A serine perched at the start of a helix is the most distinctive residue of this site, on a carrier domain-containing protein from an Acidobacteriota bacterium. Hydrophobic side chains follow it along the helix, with acidic ones around them. The binder is a 94-residue minibinder. Nothing here is measured: every structure and every effect on binding is a computed prediction.

Target sequence: MSSIEMVEDIKRLIIELKPEVAGKVNDEARLQSEIGLTSVEIIDLVIAAEDEFEIEIPDDDTGELMDATVLDLALRVKSLISV

Starting binder: MRRRRIRYRNRGYPTMYLRIEFYGEEDSRAYLEIPNELVDEFEENLERFAEARGIDYRIREVPPSEARRYQNEGEFREIKEMYREVYRRRKERQ

Predicted starting complex, target first:
Amino acid sequence: MSSIEMVEDIKRLIIELKPEVAGKVNDEARLQSEIGLTSVEIIDLVIAAEDEFEIEIPDDDTGELMDATVLDLALRVKSLISV
Amino acid sequence: MRRRRIRYRNRGYPTMYLRIEFYGEEDSRAYLEIPNELVDEFEENLERFAEARGIDYRIREVPPSEARRYQNEGEFREIKEMYREVYRRRKERQ
């Protein structure tokens, strides 16, 4: 799976979680400060990604992902996928 | 011991900021921003999670500056596990 494909999948998960932010979702947008997801919504997103891609995102990483971009999250998820 | 519910405060803001302390094998705390409309469900899930594990907790509203200062410290283990259980239950009903 390419980085481009992963970014599009992450965008899809965000929009499924919170359709009203669809217009704010782009690769360089920060999850909290720009898209406007709350902490609990970002936790929901992380868990949805874990299920979608059959991965575990370390709990220590969750705090760092709160201020991450869509791209940052996508690259983290891609790095955890078993090849 | 009496349950304490966070009172919804209609201040024109769509979210509130919470501090949750867990008292288990190691004490921990989480700071969260949550949409006002989800607070009741969050509290119900939190009570269920804590009861199932036999752990005590405290929850209160905090100023946004306090929450933003500490939210990235990685004390989300309990909250994340709670949300995994909620997610799993949703999938089992589908």

The serine is the target's S39. The binder's second strand lies against it and its neighbors T38 and V40, while the binder's third helix covers the target's I43 and I47 and reaches the acidic E50, D51 and D59. Each step makes one or more replacements in the working design, the best binder so far.

What comes of L to F at position 32, E to T at position 33 and Y to N at position 87? The calculation strongly disfavors the set and finds no reliable pose. In the starting binder, L32 rests on the target's S39 and V40, E33 forms backbone hydrogen bonds with the same pair, and Y87 lies across the target's I47, A48 and D51. Both ends of the interface change at once, so no single replacement can be blamed.

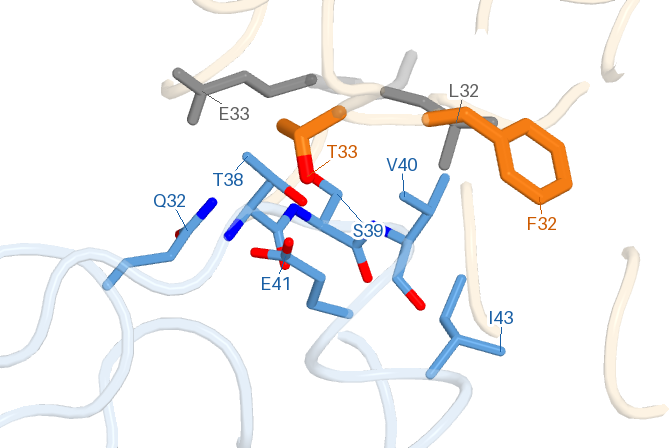
L to F at position 32 and E to T at position 33, overlaid on the earlier pose near T38, S39 and V40, with old side chains gray, new ones orange and target residues blue. In every panel, a dashed line is a polar contact in that particular model; the description keeps to bonds found in a majority of the models.

How do I to V at position 34 and R to Q at position 84 fare? They score far below the working design, with no dependable placement on the target. The binder's I34 packs against the target's V40, and its R84 covers the target's I47 and forms a salt bridge with E50. Valine is shorter and glutamine is uncharged, so lost packing, lost charge pairing or both may be responsible.

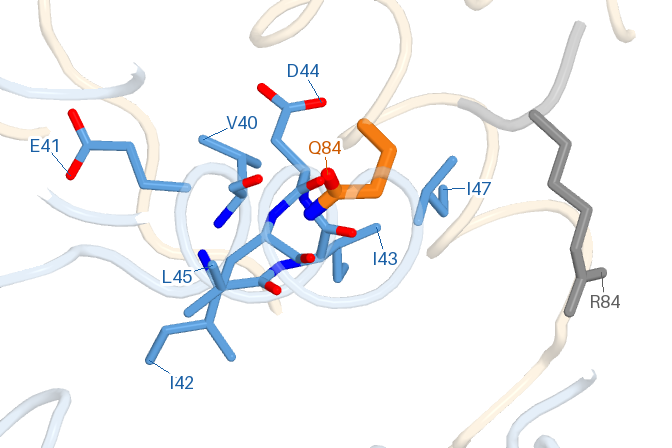
R to Q at position 84, overlaid on the earlier pose near the target's I43, D44 and I47.

What about N to K at position 72 with Y to F at position 83? This pair is favored by the calculation and becomes the working design. The binder's N72 sits against the target's G63, whereas K72 only grazes G63 and E64. F83 keeps the tyrosine's contacts with the target's V40, I43 and D44, and the binder's K80 gains packing on the target's D59. Shedding a hydroxyl may suit the largely hydrophobic patch, and lysine may suit the acidic surroundings, but this step cannot separate the two.

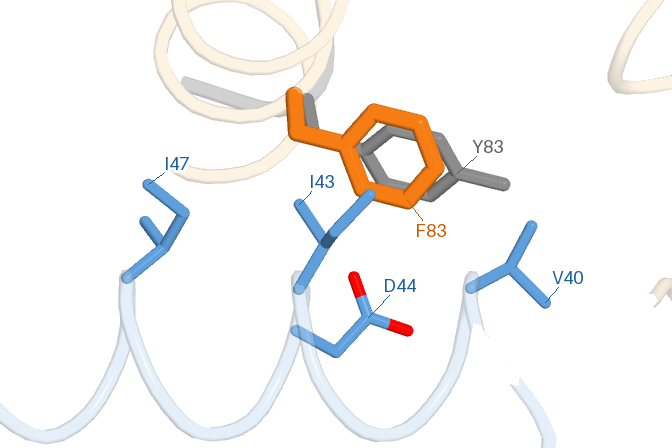
Y to F at position 83, beside the target's V40, I43, D44 and I47.

What does K to R at position 72 do? It scores far below the working design. The lysine's light touch on the target's G63 and E64 gives way to an arginine with no lasting target contact. The charge is unchanged, and so small a contact does not explain so large a drop.

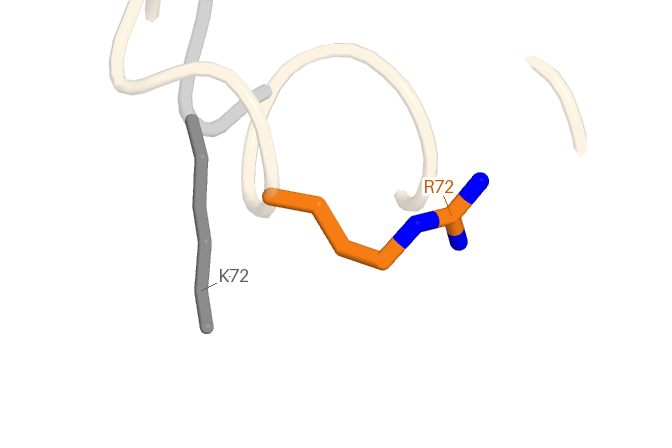
K to R at position 72, with the old binder overlaid on the new pose and no target residue near enough to draw.

Where do P to F at position 35, R to N at position 77 and I to L at position 79 lead? The result is heavily disfavored by the calculation, and its pose is uncertain. The binder's P35 packs on the target's T38, while R77 and I79 only brush the target's D59 and I43, respectively. Losing proline's backbone constraint or a positive charge near an acid could matter, though neither is tested alone here.

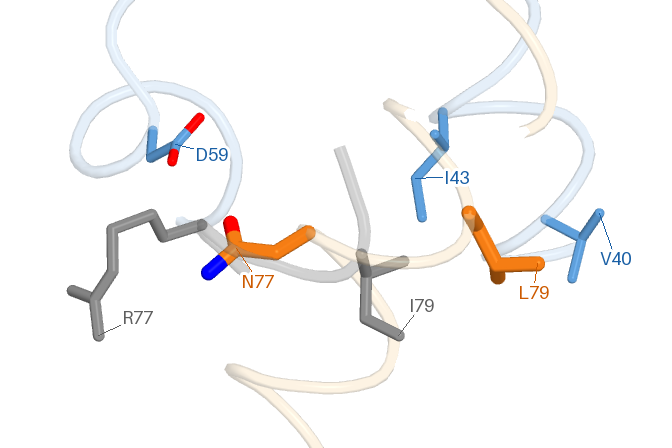
R to N at position 77 and I to L at position 79, with the target's V40, I43 and D59.

What happens with E to Y at position 33, Q to R at position 71 and F to R at position 76? The variant scores far below the working design and cannot be placed with confidence. Besides altering the strand at E33, it changes the binder's Q71, which hydrogen bonds to the target's S39 and touches M66, and F76, which rests on the target's T62, G63 and M66. Arginine is probably a poor substitute for a ring lying against methionine, but its share of the loss is unknown.

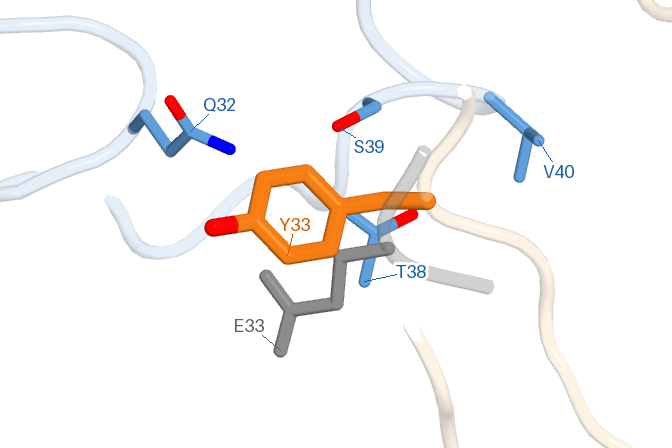
E to Y at position 33, overlaid on the earlier pose beside the target's Q32, T38, S39 and V40.

How does the binder respond to L to T at position 32, E to Q at position 33 and F to K at position 76? The calculation disfavors this step by a wide margin, offering no trustworthy pose. The binder's L32 and E33 normally meet the target around S39, and F76 covers the target's M66. Two hydrophobic side chains become polar or charged, which plausibly costs packing, and the glutamate's charge disappears as well.

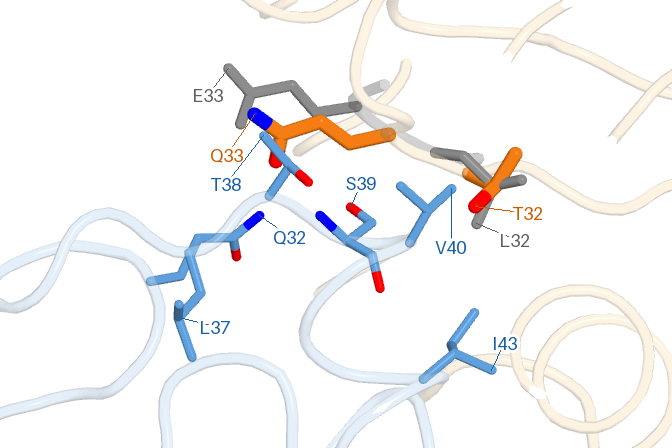
L to T at position 32 and E to Q at position 33, overlaid on the earlier pose near the target's T38, S39 and V40.

What follows from K to N at position 72, F to K at position 76 and K to Y at position 80? Together they score far below the working design, and no clear binding arrangement emerges. Position 72 returns to its starting residue, and position 76 again loses its ring. The binder's K80 forms salt bridges with the target's E50 and D59 and a hydrogen bond to the backbone of I57. Tyrosine cannot supply that charge, a likely contributor among the three changes.

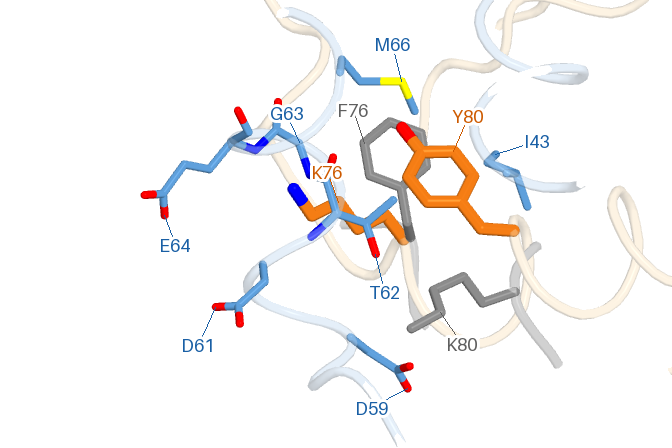
F to K at position 76 and K to Y at position 80, overlaid on the earlier pose near the target's I43, D59, T62 and M66.

What is the effect of R to K at position 77? It is sharply disfavored by the calculation, leaving the pose in doubt. The binder's R77 makes only glancing contact with the target's D59, and lysine keeps the positive charge. The contacts offer no good explanation.

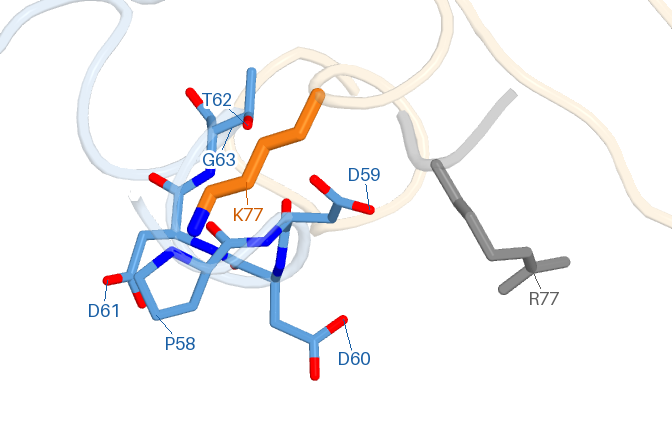
R to K at position 77, overlaid on the earlier pose near the target's P58, D59 and T62.

What about E to W at position 33, R to H at position 77 and R to S at position 90? This combination scores far below the working design, without a credible pose. The binder's R90 has no persistent target contact and R77 is marginal, but E33 sits against the target's T38, S39 and V40. A bulky tryptophan might disturb that pairing, and removing two arginines may reduce attraction to an acidic target.

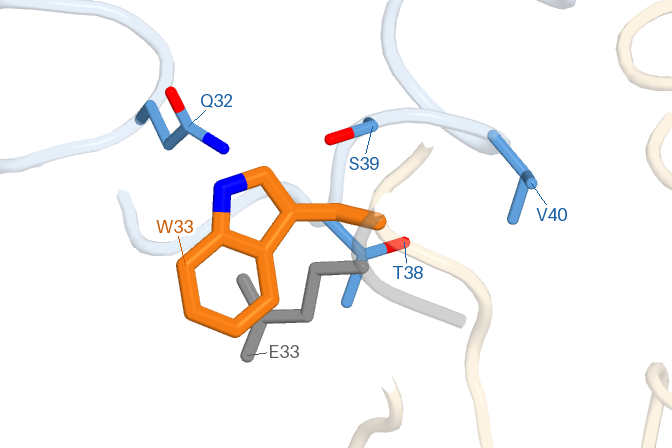
E to W at position 33, overlaid on the earlier pose beside the target's T38, S39 and V40.

How does E to Y at position 33 do by itself? The calculation strongly disfavors it. The binder's Y33 retains a backbone hydrogen bond to the target's S39, but the backbone-to-backbone bonds with S39 and V40 and the packing on T38 are gone. A new salt bridge from the binder's R90 to the target's D44 does not compensate. The lesson seems to be that a side chain can matter even where the key bonds belong to the backbone, perhaps by affecting how the strand sits.

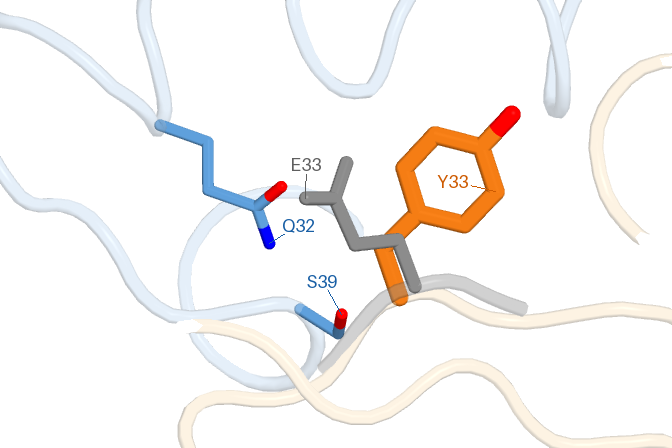
E to Y at position 33, with the old binder overlaid on the new pose near the target's Q32 and S39.

What results from I to F at position 79, F to W at position 83 and Y to S at position 87? The variant scores far below the working design. The binder's F79 packs more fully on the target's I43, and W83 keeps the phenylalanine's contacts while adding I47 and a hydrogen bond to D44. However, S87 loses the tyrosine's hold on the target's I47, A48 and D51. The binder's E33 also loses its backbone bond to the target's V40, and K80 its packing on the target's D59 and T62. The larger rings may shift the binder just as serine removes a support.

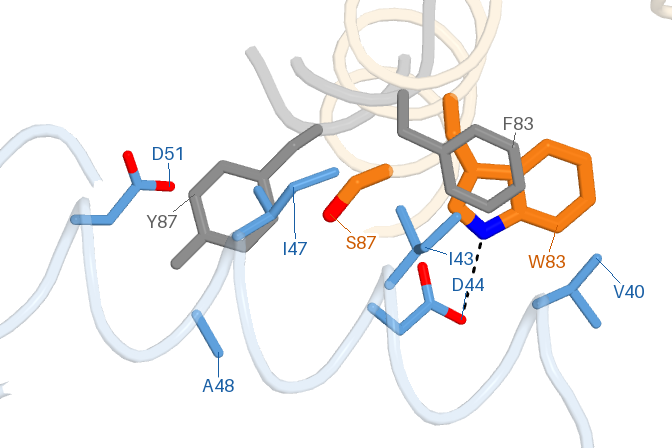
F to W at position 83 and Y to S at position 87, along the target's V40, I43, D44, I47, A48 and D51.

What does F to L at position 83 bring? It scores above the working design and takes its place. Of the target's V40, I43 and D44, the leucine touches only I43. Meanwhile the binder's K80 gains packing on the target's I43 and I47 while leaving T62, and the binder's L32 loses contact with the target's S39. A smaller hydrophobic side chain may let the helix settle more comfortably, so fit appears to count for more than reach here.

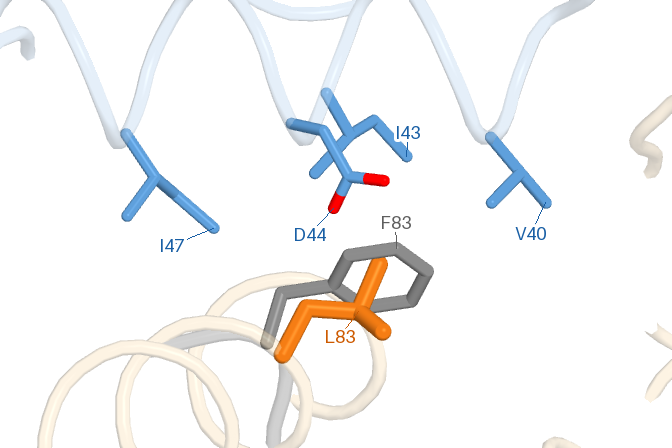
F to L at position 83, beside the target's V40, I43, D44 and I47.

How do I to L at position 34, F to V at position 76 and R to M at position 84 compare? They are disfavored by a large margin, and the calculation settles on no firm pose. The binder's I34 meets the target's V40, and F76 now spans the target's I43, T62 and M66, a reach that valine probably lacks. Methionine might still cover the target's I47, but it cannot reproduce the salt bridges from the binder's R84 to the target's E50 and D59.

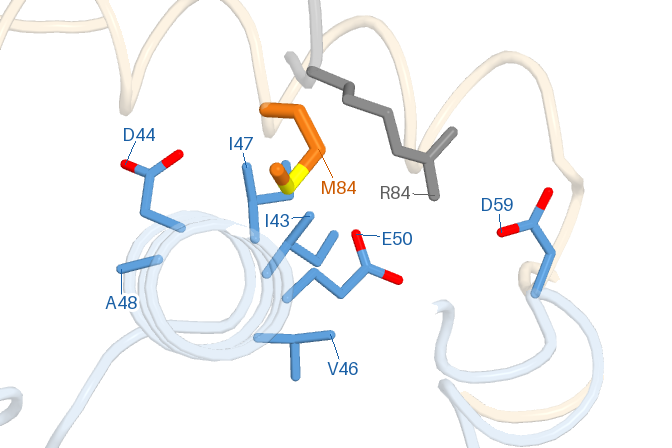
R to M at position 84, overlaid on the earlier pose near the target's I47, E50 and D59.

What happens with L to M at position 32 and K to F at position 91? The pair scores far below the working design, with no convincing pose. The binder's L32 packs on the target's V40, and K91 forms a salt bridge with the target's D51. Putting a hydrophobic ring beside that acid looks like the harsher change, although the more flexible methionine could also contribute.

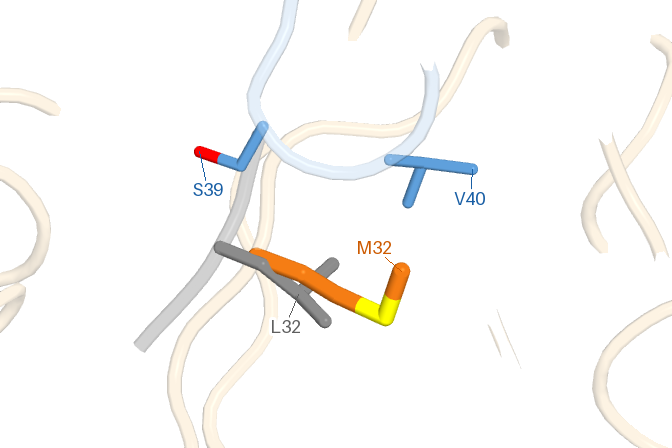
L to M at position 32, overlaid on the earlier pose beside the target's S39 and V40.

Where do E to L at position 33, P to V at position 35 and R to E at position 84 leave the binder? The calculation heavily disfavors them and cannot position it reliably. The first two alter the binder residues that rest on the target's T38. The third puts a negative charge where arginine pairs with the target's E50 and D59, so repulsion is a reasonable suspect.

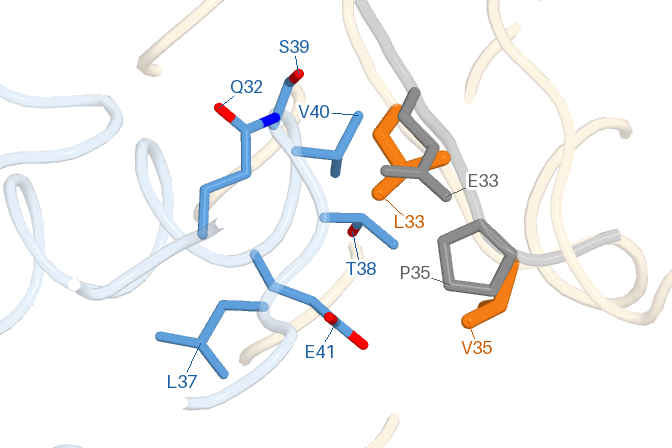
E to L at position 33 and P to V at position 35, overlaid on the earlier pose near the target's T38, S39, V40 and E41.

What comes of M to Q at position 1, Y to A at position 13 and T to R at position 15? This step is favored by the calculation and is carried forward as the working design. Binder positions 1 and 13 make no stable target contact before or after. On the first strand, T15 only skims the target's T38, whereas R15 packs on it and hydrogen bonds to the backbone of G36, despite nearing the like charge of the target's K18. The binder's L32 regains the target's S39, and its E33 adds a hydrogen bond to the target's Q32. Arginine's reach is a plausible cause, but the other replacements may also help.

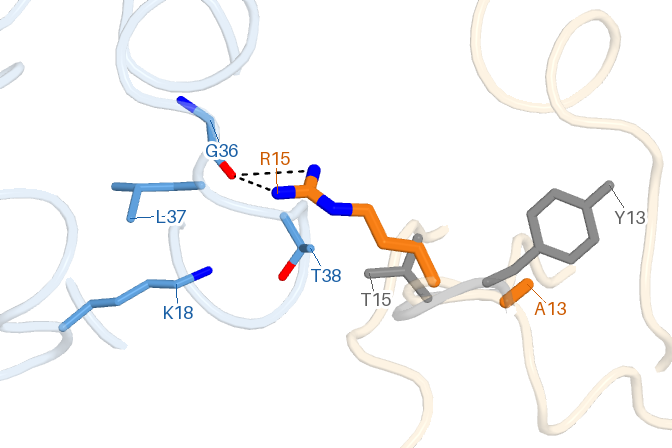
T to R at position 15 and Y to A at position 13, with the target's K18, G36, L37 and T38.

How does Y to I at position 87 fare? It scores below the working design. The binder's I87 still packs on the target's I47, but gives up A48 and D51, including the hydrogen bond to D51. The binder's P35 also loses the target's E41, and R84 loses its salt bridge to the target's D59. Tyrosine's long ring and polar tip seem better matched to a surface that runs from hydrophobic to acidic.

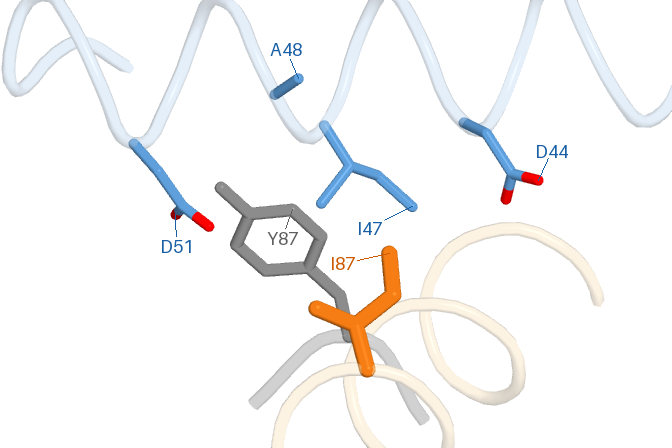
Y to I at position 87, beside the target's D44, I47, A48 and D51.

The best design overall carries Q1, A13, R15, K72 and L83. It scores far above the starting binder, and its interface is predicted with confidence.

Final binder: QRRRRIRYRNRGAPRMYLRIEFYGEEDSRAYLEIPNELVDEFEENLERFAEARGIDYRIREVPPSEARRYQKEGEFREIKEMLREVYRRRKERQ

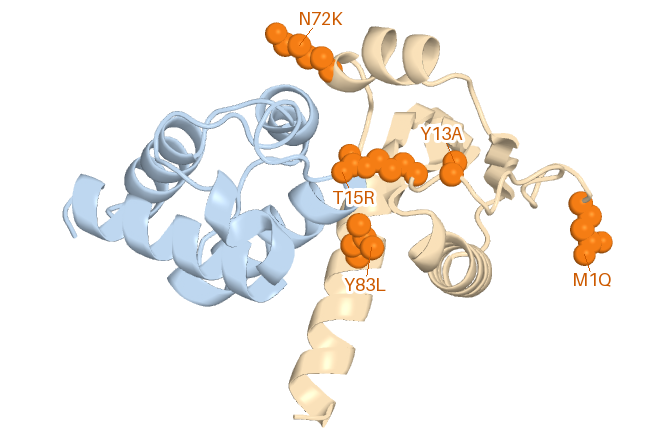
The whole final complex, with the target pale blue, the binder pale orange and side chains that differ from the start as orange spheres.

What, then, does this target want from a binder? At the target's T38, S39 and V40, the predictions favor a strand that pairs through its backbone, with E33 flanked by hydrophobic L32 and I34 and followed by P35. The binder's Q71 supplies further hydrogen bonds there, and R15 reaches the neighboring loop. Over the target's I43 and M66 they favor hydrophobic cover, from a ring at binder position 76 and a modest leucine at 83. Around the target's I47 and the acidic E50, D51 and D59, they favor long positive side chains at binder positions 80, 84 and 91, with tyrosine at 87 to pack and hydrogen bond at once.

The predictions argue against tyrosine at position 33, a shorter side chain at 87, and even the conservative replacements of K72 by arginine and R77 by lysine. Removing positive charges that face the target's acids, or giving up the ring at 76, also looks risky, though that evidence comes from combined replacements.